Biochemist: The target is ribosome-binding factor A from Chloroflexota: MQASRRTERVNVLLRQKLSEIIAQEMKDPRLAHIITIVHVGISRDLRHAKVFTSVLGGPEESNAAVETLNAASGFLRRELTTRVSLKTIPFLSFILDNSIEEGTYILRKITEVGSKDSSEDTSDEQ

The starting nanobody, numbered sequentially along its chain, is: DVQLQESGGGLVQAGGSLRLSCAASGSSVLGFSAGWWRQAPGKEREFVARIRLAILTDLADSVKGRFTISIDSAENTLALQMNRLKPEDTAVYYCFAYLGSDYWGQGTQVTVSS

Predicted structure:
Amino acid sequence: MQASRRTERVNVLLRQKLSEIIAQEMKDPRLAHIITIVHVGISRDLRHAKVFTSVLGGPEESNAAVETLNAASGFLRRELTTRVSLKTIPFLSFILDNSIEEGTYILRKITEVGSKDSSEDTSDEQ
Amino acid sequence: DVQLQESGGGLVQAGGSLRLSCAASGSSVLGFSAGWWRQAPGKEREFVARIRLAILTDLADSVKGRFTISIDSAENTLALQMNRLKPEDTAVYYCFAYLGSDYWGQGTQVTVSS
Repeated sequence: MQASRRTERVNVLLRQKLSEIIAQEMKDPRLAHIITIVHVGISRDLRHAKVFTSVLGGPEESNAAVETLNAASGFLRRELTTRVSLKTIPFLSFILDNSIEEGTYILRKITEVGSKDSSEDTSDEQ
Repeated sequence: DVQLQESGGGLVQAGGSLRLSCAASGSSVLGFSAGWWRQAPGKEREFVARIRLAILTDLADSVKGRFTISIDSAENTLALQMNRLKPEDTAVYYCFAYLGSDYWGQGTQVTVSS
């Protein structure tokens, strides 16, 4: 209810550009299957953006990935400055998105790929 | 600016274990792409282990099954658990991280005696 049409256009732009930055910087094709930016919610003053992120993984891996993205938020914000024409680039906070439908699919997929306990030996690269 | 500091190196008997740690000063970039490389005397630096976005891990064939790489997000540290160490693992181990730029630690010596 609180987002204006102007902020919603910014939200869509940020989602698109952040997704591109992360994909380009990691250069790992496996990443496209694991990390998805679902939605961006920018504050009314345009200074802060919540970045809702879906992670294909168990709870520990998902939390670690989001914490990693938050630790890299300064770098990601700097990369945005060259890719968007906004007067002010928001500070970023990455939040794990646990949408029921997407979360259910993600959990099923992670269980299929392997368990963290039994696959501490990751001799297989898949 | 990011600086990486390794710890946990030392002397250990063959068959033993060591755990290396790497901490970044300031904001942590370790989870984006971070890992361990090593250099033995008279040899080129070689890849040991890498983790990307705290999820995707790769290990050199020579250490698979013996070494495990992990990130402690709460402490912003990268770890390398080294088990069943062999004299051939003797080297200086370097922490490496990438976030737009390459960052290298100063290295920590691991010596495995017979």

All structures and effects discussed here are computed predictions about the interface, not measurements.

What does F32W+L53H do?

Structural biologist: The binder's F32, in CDR1, rests against target M26, A72 and F75, while L53, in CDR2, meets target L31, I35 and L69. The predicted effect is strongly negative, with no reliable docking. Tryptophan's bulk or histidine's polarity could each disturb this hydrophobic surface.

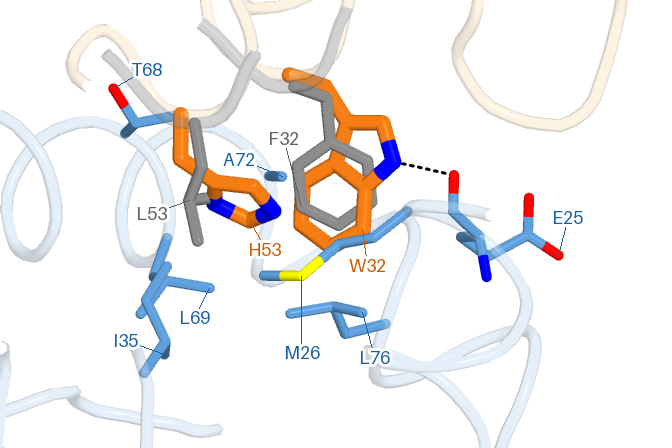
F32W+L53H near target M26, I35, L69 and A72, with old side chains gray, new ones orange and target residues blue. These views use one predicted model apiece and draw its polar contacts as dashes; the text goes by what most predictions agree on, which may be fewer bonds.

Biochemist: What about F32V+L99M?

Structural biologist: L99, in CDR3, shares target A72 and F75 with the binder's F32. Predicted binding is reduced. V32 keeps only target M26, and M99 only F75. Binder L53 gains target M26, but that apparently cannot offset the thinner coverage of the helix carrying A72.

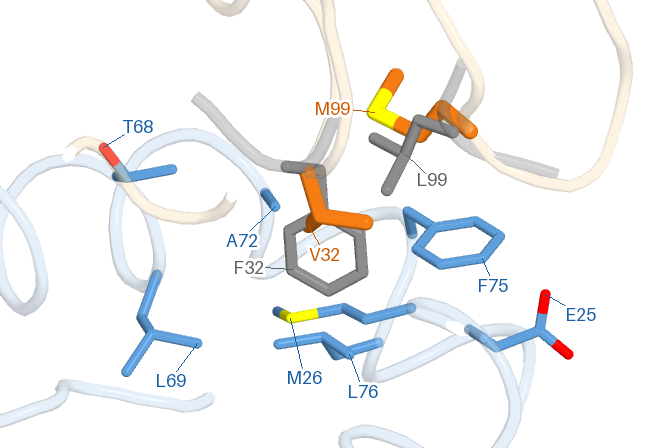
F32V+L99M beside target M26, A72 and F75.

Biochemist: And F32L+L56N?

Structural biologist: Besides F32, this changes CDR2's L56, which lies against target D28, R30 and I34. The pair is predicted to impair binding, and the mutant's placement is uncertain. Losing either the aromatic ring or a nonpolar partner for target I34 might be responsible.

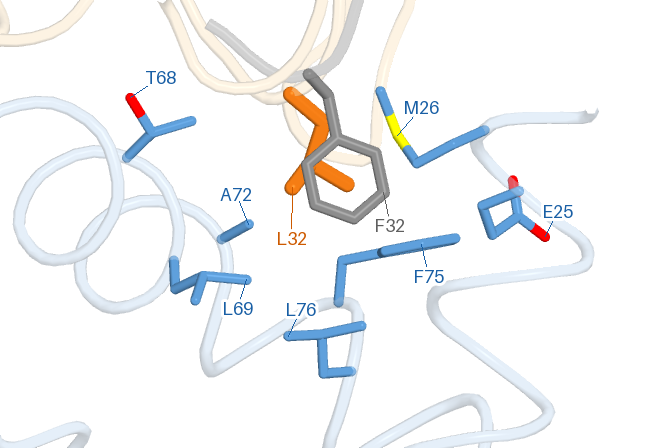
F32L beside target M26, A72, F75 and L76.

Biochemist: How does L53Y+L99F fare?

Structural biologist: These replace the leucines facing target L31, I35 and L69, and target A72 and F75, respectively. Predicted binding is sharply reduced, with no dependable model of the complex. The larger, stiffer rings may not fit, though I cannot single out either.

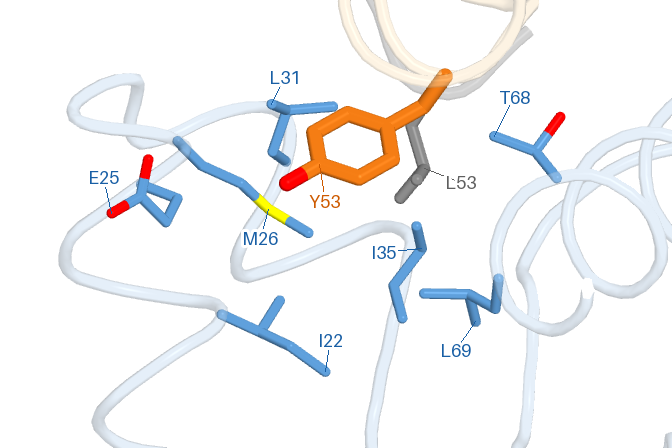
L53Y among target I22, M26, L31, I35 and L69.

Biochemist: What happens with L53I+L56G?

Structural biologist: Both are CDR2 leucines, together covering target D28, R30, L31, I34, I35 and L69. The predicted effect is strongly negative, and no trustworthy arrangement emerges. Isoleucine branches closer to the backbone, while glycine removes the side chain and loosens the loop; either could spoil the fit.

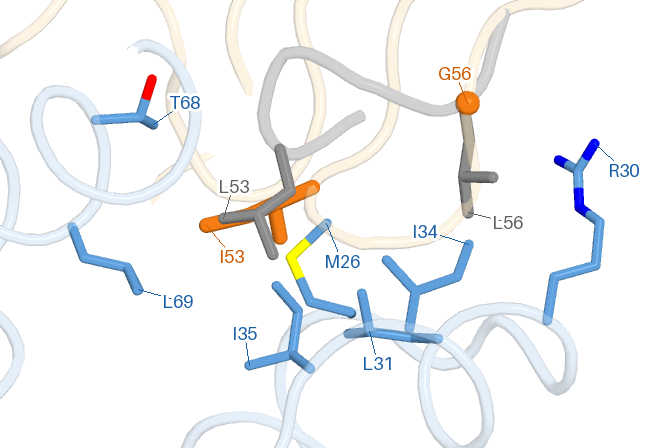
L53I+L56G laid onto the earlier design's pose, near target R30, L31, I34 and I35.

Biochemist: What about A54F+L99W?

Structural biologist: A54, in CDR2, touches target A64, and L99 touches target A72 and F75. This mutant is predicted to impair binding. F54 finds no new partner, W99 trades target F75 for A71, and binder L53 swaps target L69 for M26. The added bulk seems to shift contacts rather than extend them.

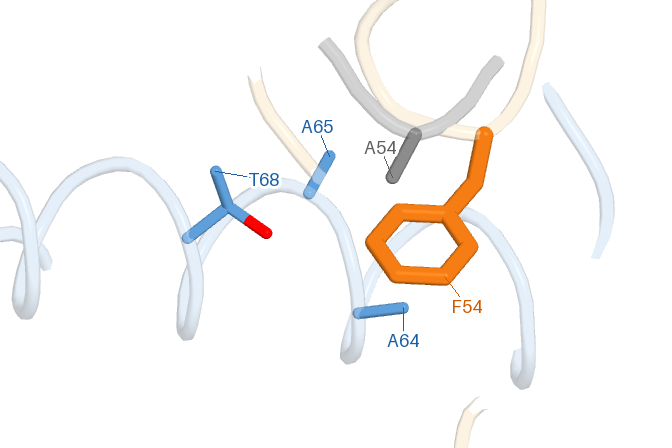
A54F beside target A64, A65 and T68.

Biochemist: And S33K by itself?

Structural biologist: S33, in CDR1, has no consistent contact with the target. Predicted binding is greatly improved, making this the running best. K33 hydrogen-bonds to the backbone of target E25, probably because lysine is long enough to deliver a donor there. CDR2 also adjusts: L53 exchanges target L31 for M26, and I55 loses target I34.

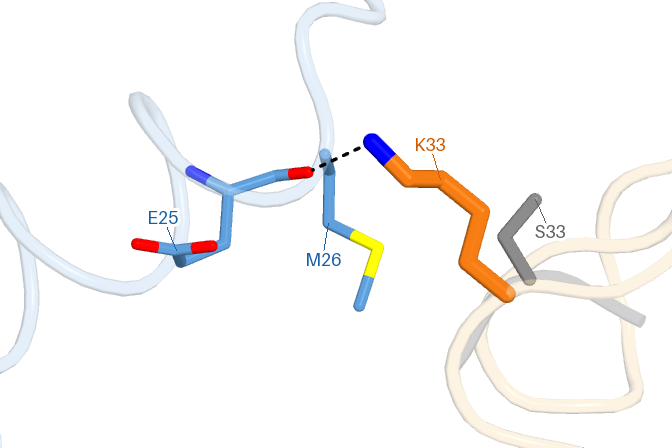
S33K beside target E25 and M26.

Biochemist: With K33 in place, what does R52K+L56M do?

Structural biologist: R52, in CDR2, lies against target M26 and D28, hydrogen-bonding to the former's backbone and forming a salt bridge with the latter, close to the like-charged R30. L56 now touches target R30, L31 and I34. The predicted effect is positive, so both mutations join the running best. K52 preserves the hydrogen bond and salt bridge, while M56 adds target M26 and D28. Binder K33, I55 and L99 also gain contacts. Flexible methionine may follow this surface better, but its contribution cannot be separated from the lysine's.

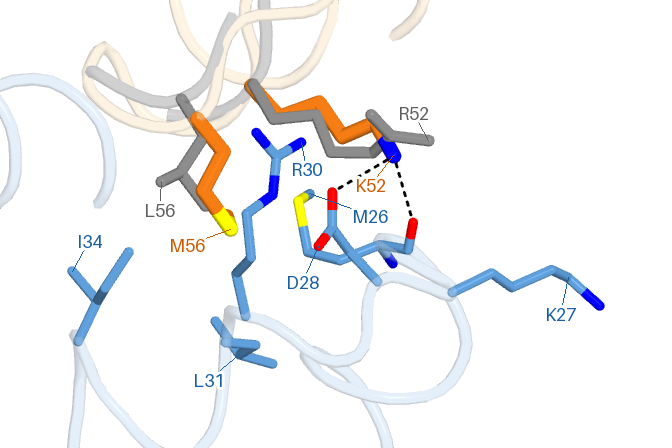
R52K+L56M near target M26, D28, R30, L31 and I34.

Biochemist: What about K33F+L53F?

Structural biologist: K33 bonds to the target's E25 backbone and touches M26; L53 meets target M26, I35 and L69. Predicted binding is greatly reduced. F33 lies against target M26 and K27 without the hydrogen bond. F53 adds target I22 and L31, yet binder F32, K52 and M56 all lose their packing against target M26. The new contacts apparently cost more valuable ones.

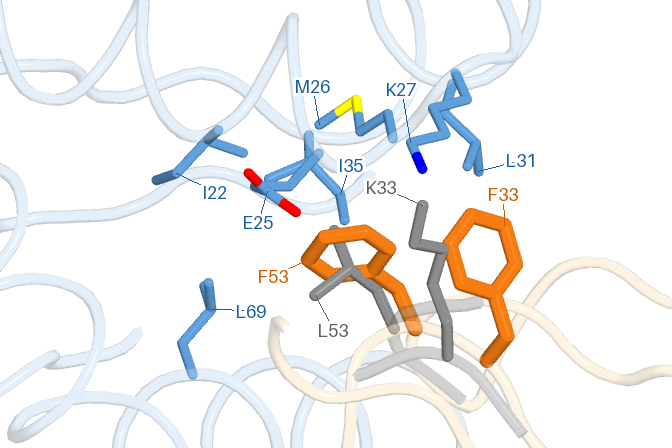
K33F+L53F near target I22, E25, M26, K27 and L31.

Biochemist: And F32S alone?

Structural biologist: In the running best, F32 spans target E25, M26, A72, F75 and L76. The mutation is predicted to impair binding severely, leaving no convincing docked model. As the sole change, it suggests the ring is an anchor that small, polar serine cannot replace.

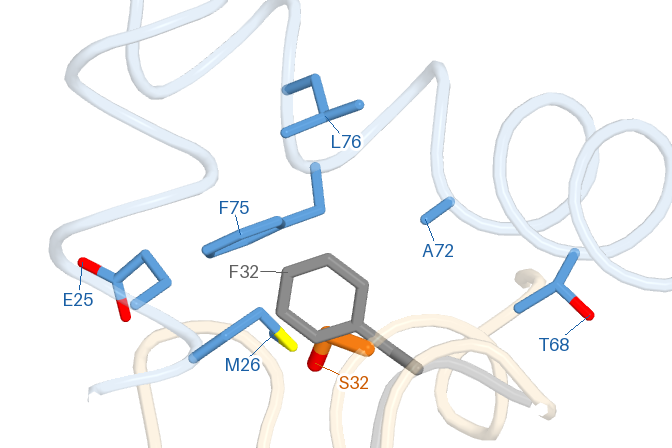
F32S near target E25, M26, A72, F75 and L76.

Biochemist: How does I55V+M56D fare?

Structural biologist: I55, in CDR2, contacts target I34 and A65, and M56 covers target M26, D28, R30, L31 and I34. The predicted effect is strongly negative. The binder's V55 touches only target E61. D56 keeps L31 but brings negative charge near target D28, and binder T57 and D58 lose their backbone hydrogen bond and salt bridge to target R30. Repulsion and lost hydrophobic packing plausibly both contribute.

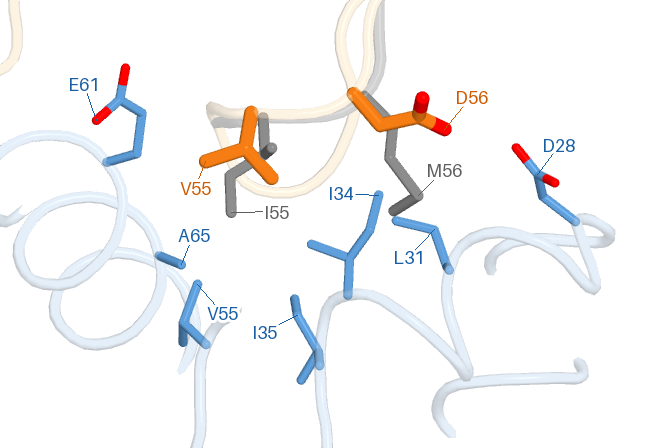
I55V+M56D near target D28, L31, I34, E61 and A65.

Biochemist: What does S28P+Y98R do?

Structural biologist: S28, in CDR1, only grazes target A71, while Y98, in CDR3, leans on target E25 and hydrogen-bonds to it. Predicted binding is improved, and both are carried into the running best. Neither new residue contacts the target consistently. Binder K52 and I55 gain packing against target D28 and I35, while K33 and L99 lose M26 and A72. The contacts do not explain the result; proline might stiffen CDR1, or arginine might attract target E25 from a distance.

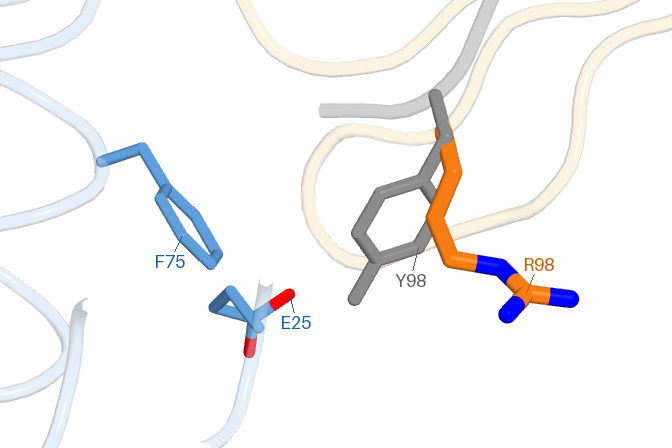
Y98R near target E25 and F75.

Biochemist: And K33I?

Structural biologist: K33's contact is now just its hydrogen bond to the target's E25 backbone. The change is predicted to impair binding. I33 touches target M26 but has no side-chain donor, and smaller contacts shift elsewhere. This position appears to value the polar link over hydrophobic packing.

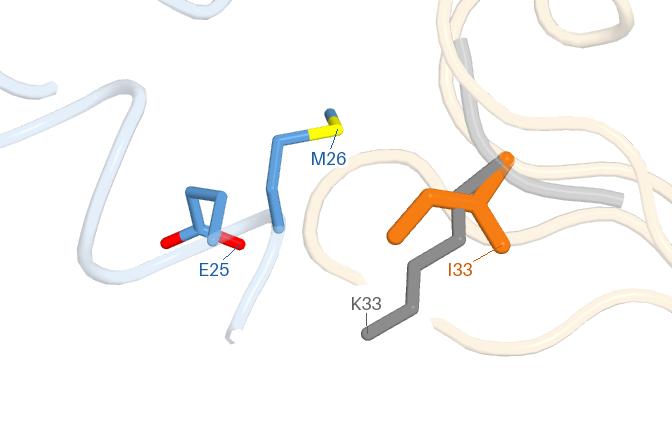
K33I beside target E25 and M26.

Biochemist: What about V29N+L53Y?

Structural biologist: V29, in CDR1, touches target A71, and L53 sits among target M26, I35 and L69. Predicted binding is much reduced, and the complex cannot be modelled with confidence. As with the earlier L53Y mutant, tyrosine may crowd this site, but the polar N29 could also contribute.

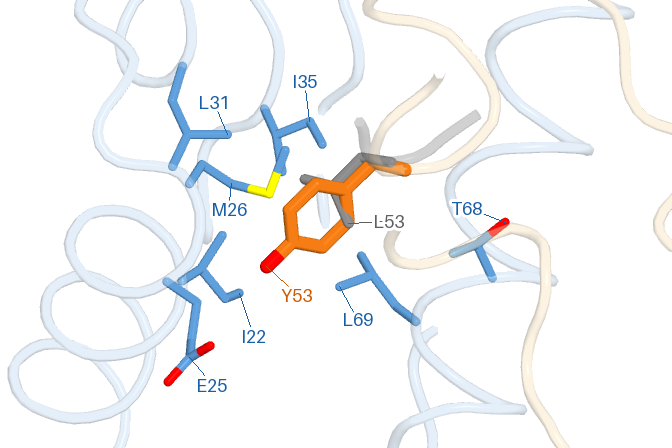
L53Y among target I22, M26, L31, I35 and L69.

Biochemist: How about K33E+L99N?

Structural biologist: K33 supplies the bond to the target's E25 backbone, and L99 rests on target F75. The predicted effect is strongly negative. E33 makes no lasting contact, N99 touches target A72 instead of F75, and binder V29, I55 and M56 lose packing. Glutamate cannot donate the hydrogen bond and may be repelled by target E25, while asparagine is a poor partner for an aromatic ring.

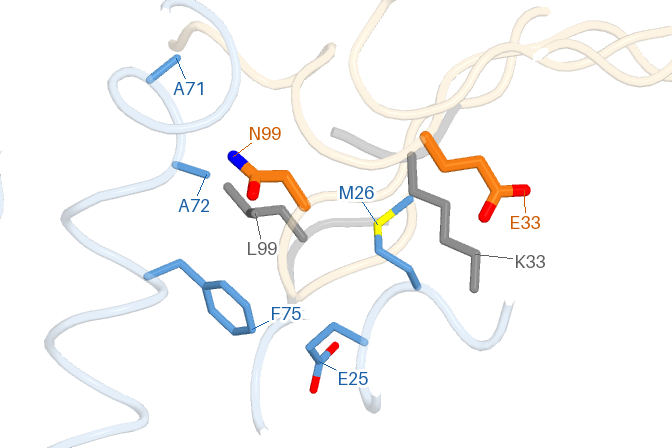
K33E+L99N near target E25, M26, A72 and F75.

Biochemist: And L53S+L99A?

Structural biologist: L53 contacts target M26, I35 and L69, and L99 contacts target F75. The pair is predicted to impair binding severely, with no credible placement on the target. Shrinking both leucines probably leaves those nonpolar surfaces poorly covered.

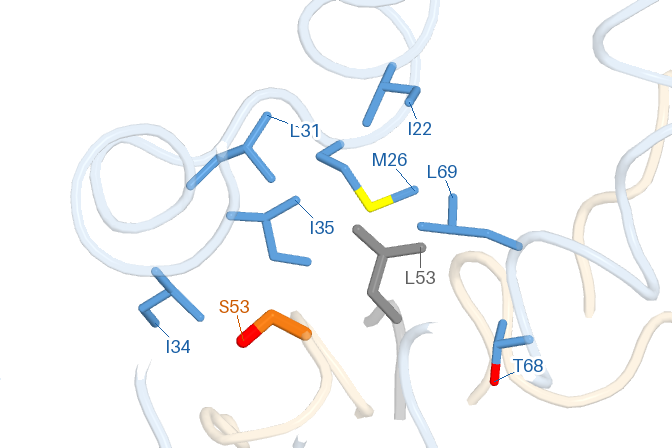
L53S laid onto the earlier design's pose, near target M26, L31, I35 and L69.

Biochemist: Which design comes out best overall?

Structural biologist: The one carrying S28P+S33K+R52K+L56M+Y98R, whose predicted binding is greatly improved over the start, with a confidently modelled interface: DVQLQESGGGLVQAGGSLRLSCAASGSPVLGFKAGWWRQAPGKEREFVARIKLAIMTDLADSVKGRFTISIDSAENTLALQMNRLKPEDTAVYYCFARLGSDYWGQGTQVTVSS

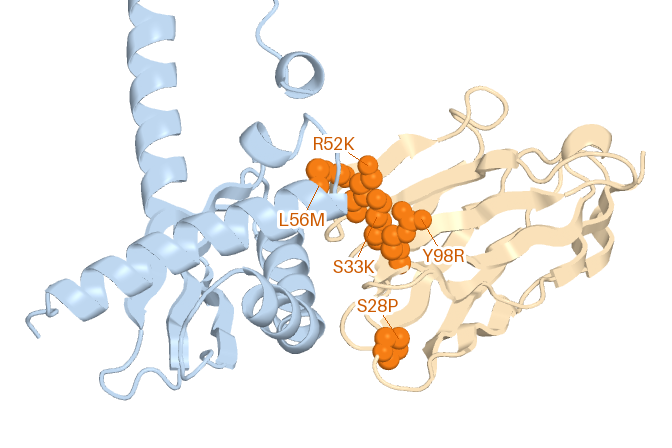
The whole final complex, with the target pale blue, the binder pale orange and side chains that differ from the start shown as orange spheres.

Biochemist: So what does this target want from a binder?

Structural biologist: The predictions favor a closely fitted hydrophobic center with polar links around it. On the binder, that means phenylalanine at 32, against target M26, A72, F75 and L76, and leucine at 53, against target M26, I35 and L69. Nonpolar I55 and M56 cover the region around target I34, and L99 covers target F75. Every mutant altering 53 or 99 does worse, although each carries a second mutation.

Among the polar links, the clearest preference is lysine at 33, donating a hydrogen bond to the target's E25 backbone. The best design also pairs a positive residue at 52 with target D28, and D58 with target R30. P28 and R98 are favored together, for unclear reasons.

The predictions argue against shrinking F32 or giving up the donor at 33. With less certainty about the individual mutations, they also disfavor rings at 53, small or polar replacements for the contacting leucines, and acidic side chains near target E25 or D28.